Substitutions in an antibody Fv against a LuxR-related regulator

The target was a LuxR C-terminal-related transcriptional regulator from Flavobacteriaceae, possibly a single domain of it: MNSQELAYSIKSLTPKEKSIVELIVLGNSTKQIAEKLFNSKRTIDTHRQNIAVKFNRCGQGRLFLFLIENKSRILKMLAPTTPPAFINNMNQSQYDSFSY

The starting Fv, numbered sequentially along each chain: VH: QVQLVQSGAEVKKPGASVKVSCKASGYTFTDYVISWVRQAPGQGIEWMGWIKPSDDLTNYAQKVQGRVTMTTDRSTSTAYMDLRSLRSDDTAVYYCARSDLPADDTHLLPSGMAVWGQGTTVTVSS VL: DVVMTQSPLSLPVTLGQPASISCRSSQSLLFLRGNSALNWFQQRPGQSPRRLIYKASYRASGVPDRFSGSGSGTDFTLKISRVEAEDVGFYYCMQDDNLPYTFGGGTKVEIK

The predicted pose of the binder on its target:
Amino acid sequence: MNSQELAYSIKSLTPKEKSIVELIVLGNSTKQIAEKLFNSKRTIDTHRQNIAVKFNRCGQGRLFLFLIENKSRILKMLAPTTPPAFINNMNQSQYDSFSY
Amino acid sequence: QVQLVQSGAEVKKPGASVKVSCKASGYTFTDYVISWVRQAPGQGIEWMGWIKPSDDLTNYAQKVQGRVTMTTDRSTSTAYMDLRSLRSDDTAVYYCARSDLPADDTHLLPSGMAVWGQGTTVTVSS
Amino acid sequence: DVVMTQSPLSLPVTLGQPASISCRSSQSLLFLRGNSALNWFQQRPGQSPRRLIYKASYRASGVPDRFSGSGSGTDFTLKISRVEAEDVGFYYCMQDDNLPYTFGGGTKVEIK
């Protein structure tokens, strides 16, 4: 899959699916992903199947192998564009609402 | 104001059970995860597990697996931790703490344990 | 389990001077969006823990700006720019990347 096709597949992911893809390439098992996202393992398996369709990597182990082989490109494409300093300013406002 | 208010201190004998309550207010109870932790006298802090009130999904620390049950009552916005077969080394202050769900499109992923209860002292002695 | 190692265990400080506490994890705590799942808590004598820092560097609401967190991956630091009398107590790092969530052994901050 060339870079243009990969970028299209990543753009087609829902926010939840992007989180799952990121956690896969960071070396997390389905059980660990479920624990980190506060979901059942079955829910995560359903998301992985949908992701496999979007990457045209259906079948046993095919999505996982593809994602791991392309880890650096995928992480770069998923990286946030918002700098940490901007996030810090927003976080203070958001966390005031959490504290009440 | 977000608050977690816990039940009062308990004195128990070995082999008994204790059920600690944690009443939440000031937020939508089913939107957040509740963790339970404990701190033995003069010791550090040990995580016991969490419960997701929206669907009652739980995860328990291996050390207490089989002896702990975490539940919620959505109608009273209350979380419960039931610890059975108590031993003297279960003597501790027990805390509930609110941990947020993972971020979606519109939420930052906050760290766990943003808001803590006041603690419940459980003493297990012969 | 992820082991969290704090240093120093005891930190006597002079009022108005800076203080620094180190926390190291036995594995990377990188989570989503480049954030590290590392928190700092303060426990004053006789009180429940209070969150100071989350995601390694974000200050919790109501926490004075003399508290700051830094680090990524495995090495993290909590800094107090000017220690005040009210800062006495125990400080804990905690990782919430992997179950079980684990805490450092704590650092006792006290005034000389």
């Amino acid at each position: 899959m060339n870079s243009q096709e990969l970028a299209y597949s990543i753009k087609s992911l829902t926010p939840k699916e992007k989180s799952i893809v990121e956690l896969i390439v960071l070396g997390n098992s389905t059980k660990q992903i479920a624990e980190k996202l506060f979901n059942s393992k079955r829910t995560i398996d359903t998301h992985r199947q949908n992701i496999a369709v979007k990457f045209n990597r259906c079948g046993q182990g095919r999505l996982f192998l593809f994602l791991i082989e392309n880890k650096s490109r995928i992480l770069k494409m998923l990286a946030p564009t918002t700098p940490p300093a901007f996030i810090n300013n927003m976080n203070q406002s958001q966390y005031d609402s959490f504290s009440y | 104001q977000v608050q977690l208010v816990q039940s009062g201190a308990e004195v128990k004998k070995p082999g008994a059970s204790v059920k600690v309550s944690c009443k939440a207010s000031g937020y939508t109870f089913t939107d957040y995860v509740i963790s339970w932790v404990r701190q033995a006298p003069g010791q550090g802090i040990e995580w016991m597990g969490w419960i997701k009130p929206s669907d009652d999904l739980t995860n328990y620390a291996q050390k207490v697996q089989g002896r702990v049950t975490m539940t919620t009552d959505r109608s009273t916005s209350t979380a419960y931790m039931d610890l059975r077969s108590l031993r003297s080394d279960d003597t501790a202050v027990y805390y509930c703490a609110r941990s947020d769900l993972p971020a979606d499109d519109t939420h930052l992923l906050p760290s766990g344990m943003a808001v803590w209860g006041q603690g419940t002292t459980v003493t297990v002695s012969s | 389990d992820v082991v969290m190692t704090q240093s120093p265990l005891s930190l006597p400080v002079t009022l108005g001077q800076p203080a620094s506490i180190s926390c190291r994890s036995s594995q990377s705590l990188l989570f989503l969006r480049g954030n590290s799942a590392l928190n700092w808590f303060q426990q004053r004598p006789g009180q429940s823990p209070r969150r100071l820092i989350y995601k390694a560097s974000y200050r919790a609401s109501g926490v004075p700006d003399r508290f700051s967190g830094s680090g990524s991956g495995t090495d993290f630091t909590l800094k107090i720019s000017r220690v005040e009398a009210e800062d006495v107590g125990f400080y804990y790092c905690m990782q919430d990347d992997n179950l079980p969530y684990t805490f450092g052994g704590g650092t006792k901050v006290e005034i000389k």

All structures and binding outcomes here were computer predictions, not measurements.

The first mutant combined heavy Y32I and light S36W, where neither old residue steadily touched the target. Computationally, it bound more favorably than the starting Fv and became the parent sequence. Heavy Ile32 remained uninvolved, while light Trp36 packed against target Gln94 and, in a shifted pose, light Tyr58 hydrogen-bonded to target Asn91. The broad indole may have supplied useful surface, though neither substitution was tested alone.

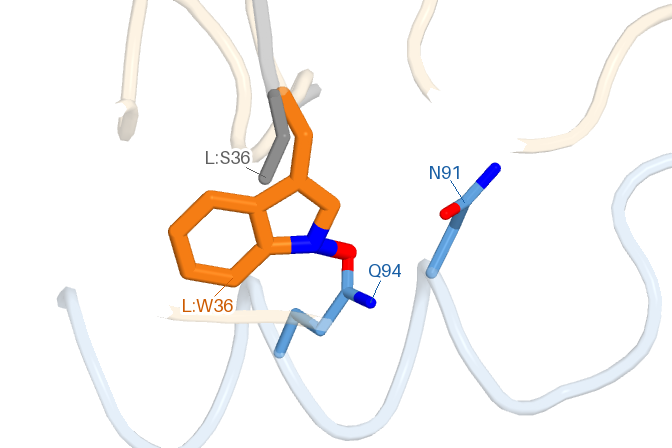
Light S36W near target Asn91 and Gln94, with the old binder overlaid on the new pose, the old side chain gray, the new one orange and target residues blue. The close-ups each come from a single predicted structure, whose polar contacts are dashed; a bond that most other predictions lack is treated as absent in the text.

Next came heavy L108V and light L32Y. Heavy Leu108 had grazed target Pro15 and Ser19, while light Leu32 lay against target Ser19, Glu22 and Leu23. The predicted result was a large loss. No reliable pose emerged, so any explanation was tentative, but a rigid ring may have fitted poorly against that target helix.

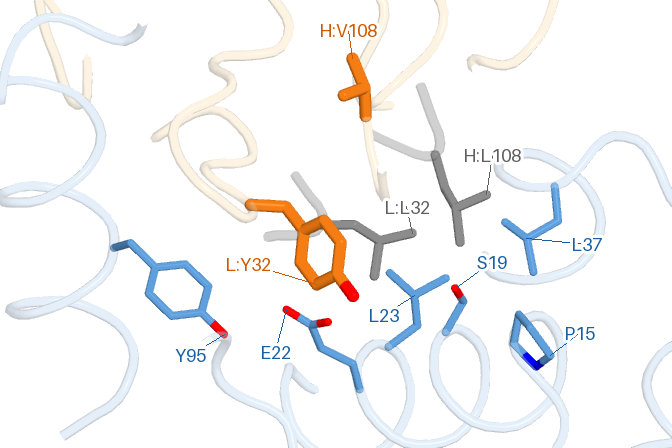
Light L32Y and heavy L108V overlaid on the earlier pose, near target Pro15, Ser19, Glu22 and Leu23.

Light L32M changed the same leucine, alongside heavy P110A, whose proline had rested on target Phe38. The pair produced predicted binding equivalent to the parent's and was not kept. Heavy Ala110 lost the contact, but light Met32 retained all three of leucine's partners, suggesting that a flexible hydrophobic chain of similar size could serve.

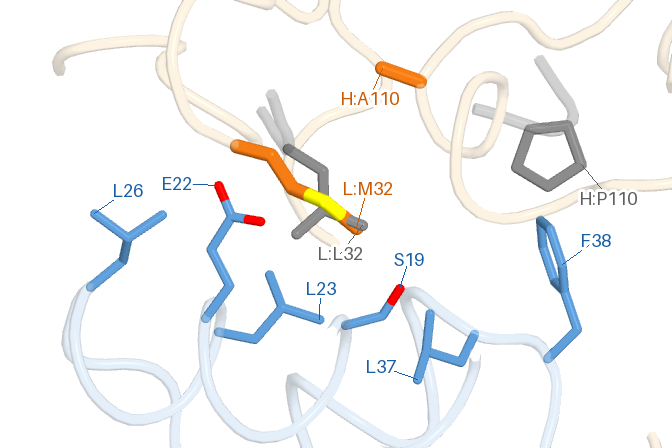
Light L32M and heavy P110A with target Ser19, Glu22, Leu23 and Phe38.

Heavy N59I and light S57R replaced residues that only brushed target Glu35 and Met90, respectively. In the model, this mutant bound less favorably than the parent. Neither new side chain found a steady partner, and the pose shifted, breaking the bond between light Tyr58 and target Asn91. These small changes did not clearly explain the loss.

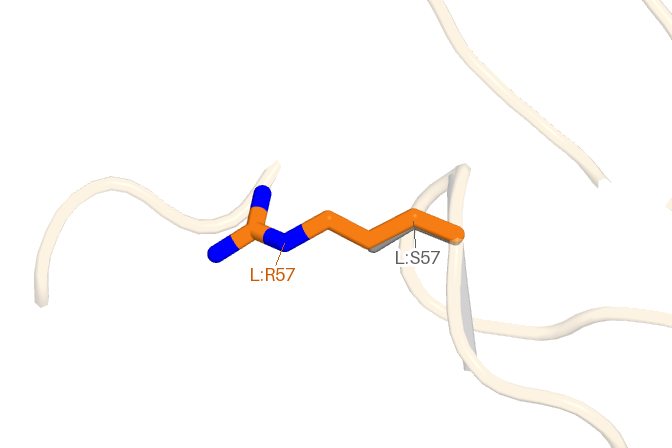
Light S57R, with the old binder overlaid on the new pose and no target residue near enough to show.

Light R33Q was paired with light S57Y. Besides the serine's faint contact, light Arg33 had held target Glu22 through a backbone hydrogen bond and a salt bridge. The computed verdict was a loss. Light Gln33 kept the backbone bond and added a neutral hydrogen bond to that glutamate, while light Tyr57 skimmed target Asn88. Giving up the charge pair may have cost binding.

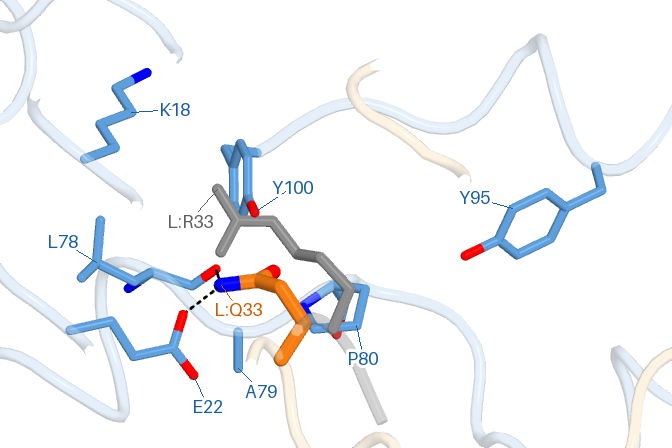
Light R33Q among target residues including Glu22, Leu78 and Pro80.

Heavy P110A returned with light L30F, replacing residues that had packed on target Phe38 and Phe98, respectively. Together they gave looser predicted binding. Light Phe30 lay against target Leu26 instead, and light Leu32 came away from target Ser19. Since heavy P110A had appeared earlier without a net loss, the new ring was the likelier culprit, perhaps by displacing its loop.

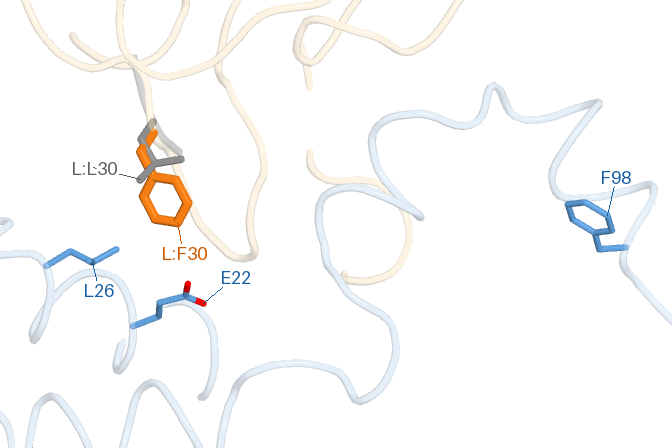
Light L30F with target Glu22, Leu26 and Phe98.

Heavy D100R and G112F altered two CDR-H3 residues with no lasting target contact. This mutant was predicted to bind more favorably and became the parent sequence. Heavy Arg100 packed on target Tyr100 and hydrogen-bonded to its backbone. Heavy Phe112 settled against target Phe38, as did heavy Leu101. Fuller burial of that aromatic ring was a plausible reason, although the arginine could have shared the credit.

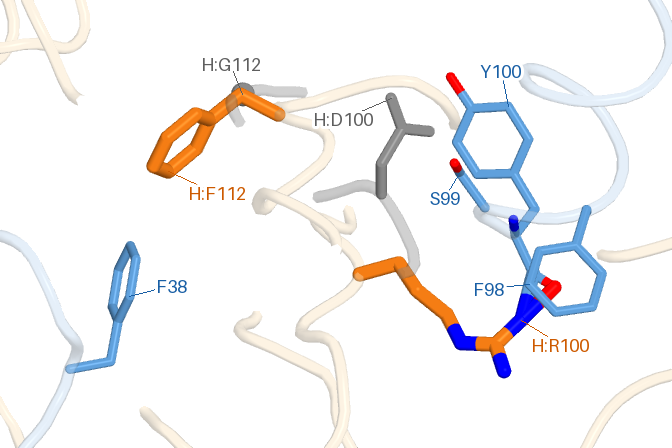
Heavy D100R and G112F near target Phe38 and Tyr100, with the old binder overlaid on the new pose.

Heavy L101D and F112Y then changed both of those partners of target Phe38. The prediction was a loss. Heavy Tyr112 still met the ring, but heavy Asp101 did not, and heavy Arg100 no longer packed on target Tyr100. A carboxylate was probably a poor replacement for leucine beside a nonpolar ring.

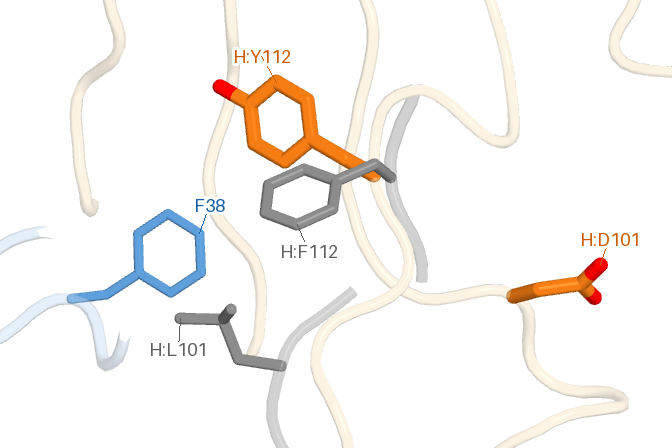
Heavy F112Y and L101D with target Phe38.

Light Y58W and N98F enlarged residues at the fringe, the tyrosine having grazed target Gln92 and the asparagine target Gln32 and Lys36. Modelled binding was equivalent, and the parent stood. Light Trp58 packed on target Gln92 and Tyr95, and light Phe98 on target Lys36. Extra contact evidently did not guarantee a gain.

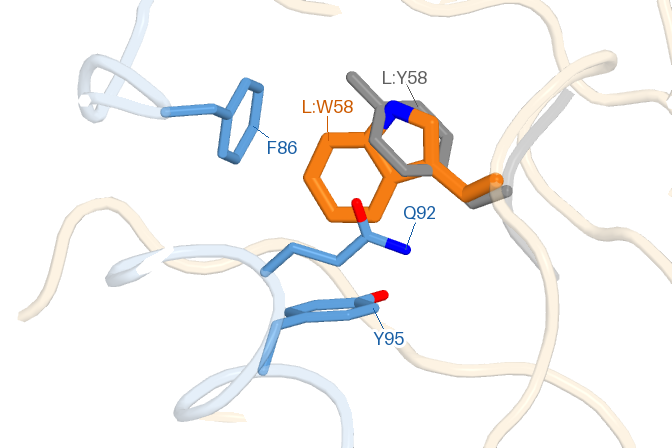
Light Y58W with target Phe86, Gln92 and Tyr95.

Heavy L108I was combined with light L32W. The heavy leucine had by then been touching target Phe98, and the light one still covered target Ser19, Glu22 and Leu23. Computationally, the mutant bound far less favorably. Heavy Ile108 met target Tyr95, while light Trp32 hydrogen-bonded to target Glu22 and reached Pro84 but abandoned Ser19 and Leu23. The site seemed too tight for an aromatic, although both such mutants also changed heavy Leu108.

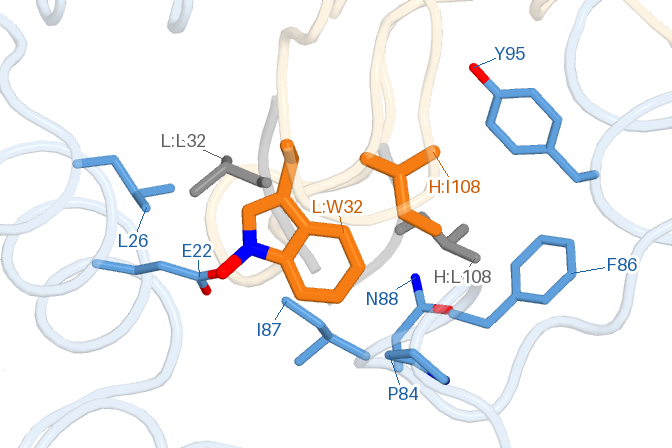
Light L32W and heavy L108I with target residues including Glu22, Pro84 and Tyr95.

Heavy D104E and P110D replaced an aspartate salt-bridged to target Lys16 and the proline on target Phe38. The predicted result was a gain, making this the parent sequence. The pose shifted, leaving heavy Glu104 barely reaching target Pro15 and heavy Asp110 without a steady partner. These contacts did not explain the improvement.

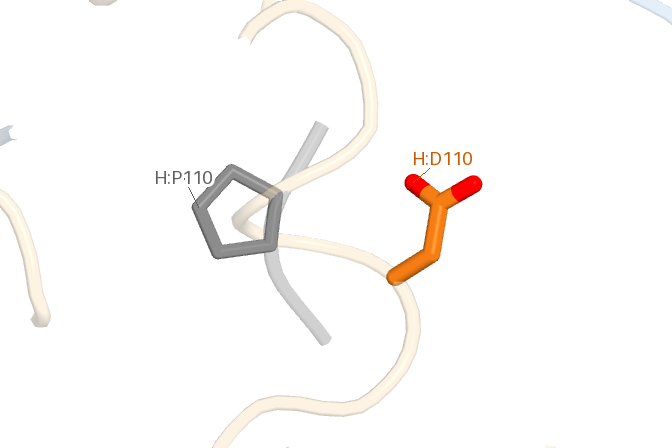
Heavy P110D, with the old binder overlaid on the new pose and no target residue within drawing range.

Light L32A and L99I changed the leucine on the target's Ser19–Leu23 patch and another on target Glu35. The pair produced much looser predicted binding. Light Ile99 kept its contact, but light Ala32 only skimmed target Glu22 and Leu26, and heavy Asp105 lost its hold on target Ser19 and Leu37. Alanine was probably too short to fill the site.

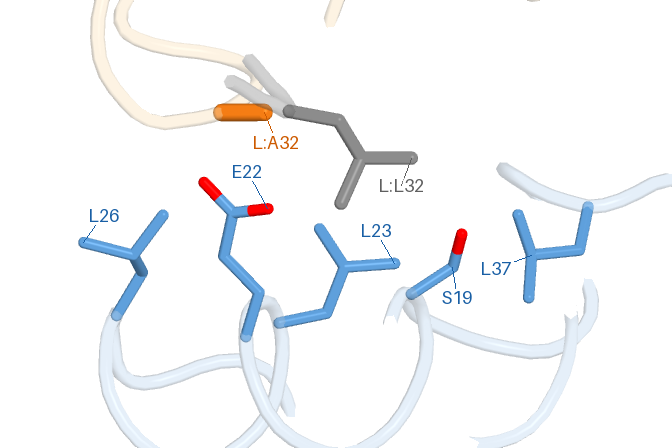
Light L32A with target Ser19, Glu22, Leu23, Leu26 and Leu37.

Light G34Y and S57F replaced a glycine lightly touching target Glu22 and Phe86 and a serine now without a steady partner. This mutant bound less favorably in the model. Yet light Tyr34 packed on target Pro80, Phe86 and Phe98, and light Phe57 on target Met90, Gln94 and Phe98. The contacts gave no explanation, though removing glycine may have strained the loop.

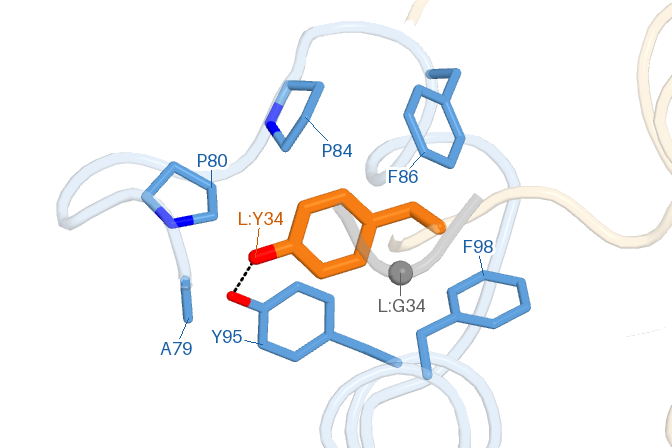
Light G34Y with target residues including Pro80, Phe86 and Phe98.

Heavy L57S and L101F replaced leucines lying on target Asn39 and Ser40 and on target Phe38, respectively. The computed outcome was a loss. Heavy Phe101 maintained its contact, whereas heavy Ser57 made none, suggesting that serine was too small to cover this target loop.

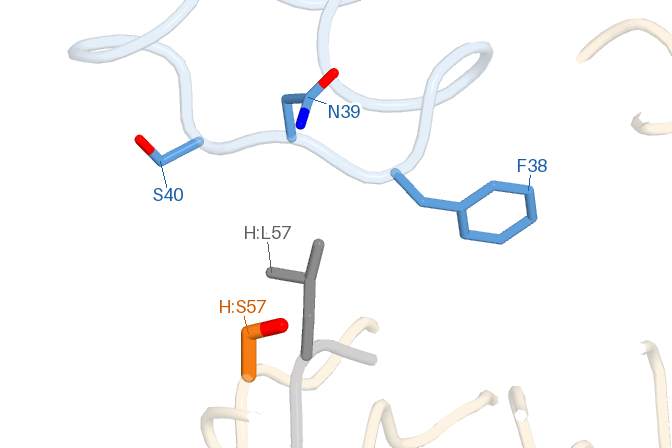
Heavy L57S with target Phe38, Asn39 and Ser40.

Light S57L and N98E revisited the unengaged serine and the asparagine that brushed target Gln32 and Lys36. They gave equivalent predicted binding and were not kept. Light Leu57 found no partner, and light Glu98 remained marginal, forming no salt bridge with the lysine, which probably explained the lack of change.

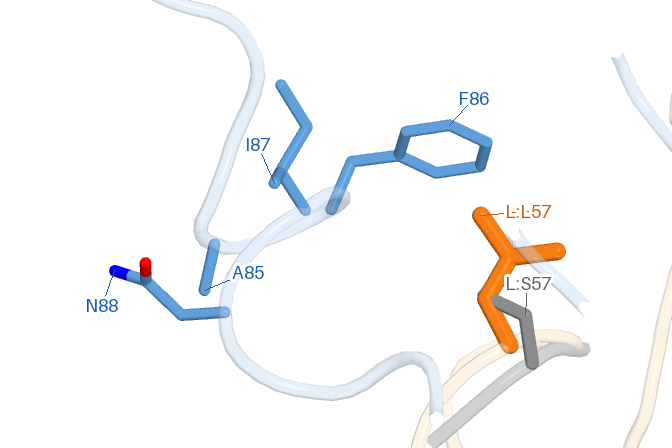
Light S57L near target Ala85, Phe86, Ile87 and Asn88.

The best design carried heavy Y32I, D100R, D104E, P110D and G112F with light S36W, and was predicted to bind far better than the start, with a confidently modelled interface: VH: QVQLVQSGAEVKKPGASVKVSCKASGYTFTDIVISWVRQAPGQGIEWMGWIKPSDDLTNYAQKVQGRVTMTTDRSTSTAYMDLRSLRSDDTAVYYCARSRLPAEDTHLLDSFMAVWGQGTTVTVSS VL: DVVMTQSPLSLPVTLGQPASISCRSSQSLLFLRGNWALNWFQQRPGQSPRRLIYKASYRASGVPDRFSGSGSGTDFTLKISRVEAEDVGFYYCMQDDNLPYTFGGGTKVEIK

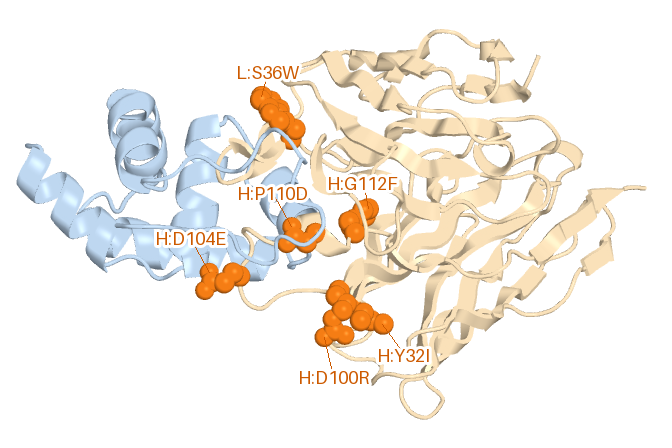
The final complex, with the target pale blue, the binder pale orange and side chains that differ from the start as orange spheres.

Overall, the predictions favored surrounding target Phe38 with nonpolar side chains, namely heavy Val33, Trp50, Leu101, Leu108 and Phe112, while heavy Lys52 bonded to its backbone and heavy Leu57 covered target Asn39 and Ser40. The target's Ser19–Leu23 patch appeared to want a medium aliphatic side chain, leucine or methionine, at light position 32. Light Phe31 and Leu99 packed on target Lys36 and Glu35. Polar anchors completed the interface, with heavy Asp105 on target Lys16 and Ser19, light Asp97 on target Lys36, and light Arg33 on target Glu22 and the Leu78 backbone.

With the caution that substitutions always came in pairs, the predictions argued against aromatics or alanine at light 32, against replacing the leucines at heavy 57, 101 and 108, and against removing the charge at light 33. Added bulk at light 34, 57, 58 and 98 brought no predicted gain, even when it made new contacts.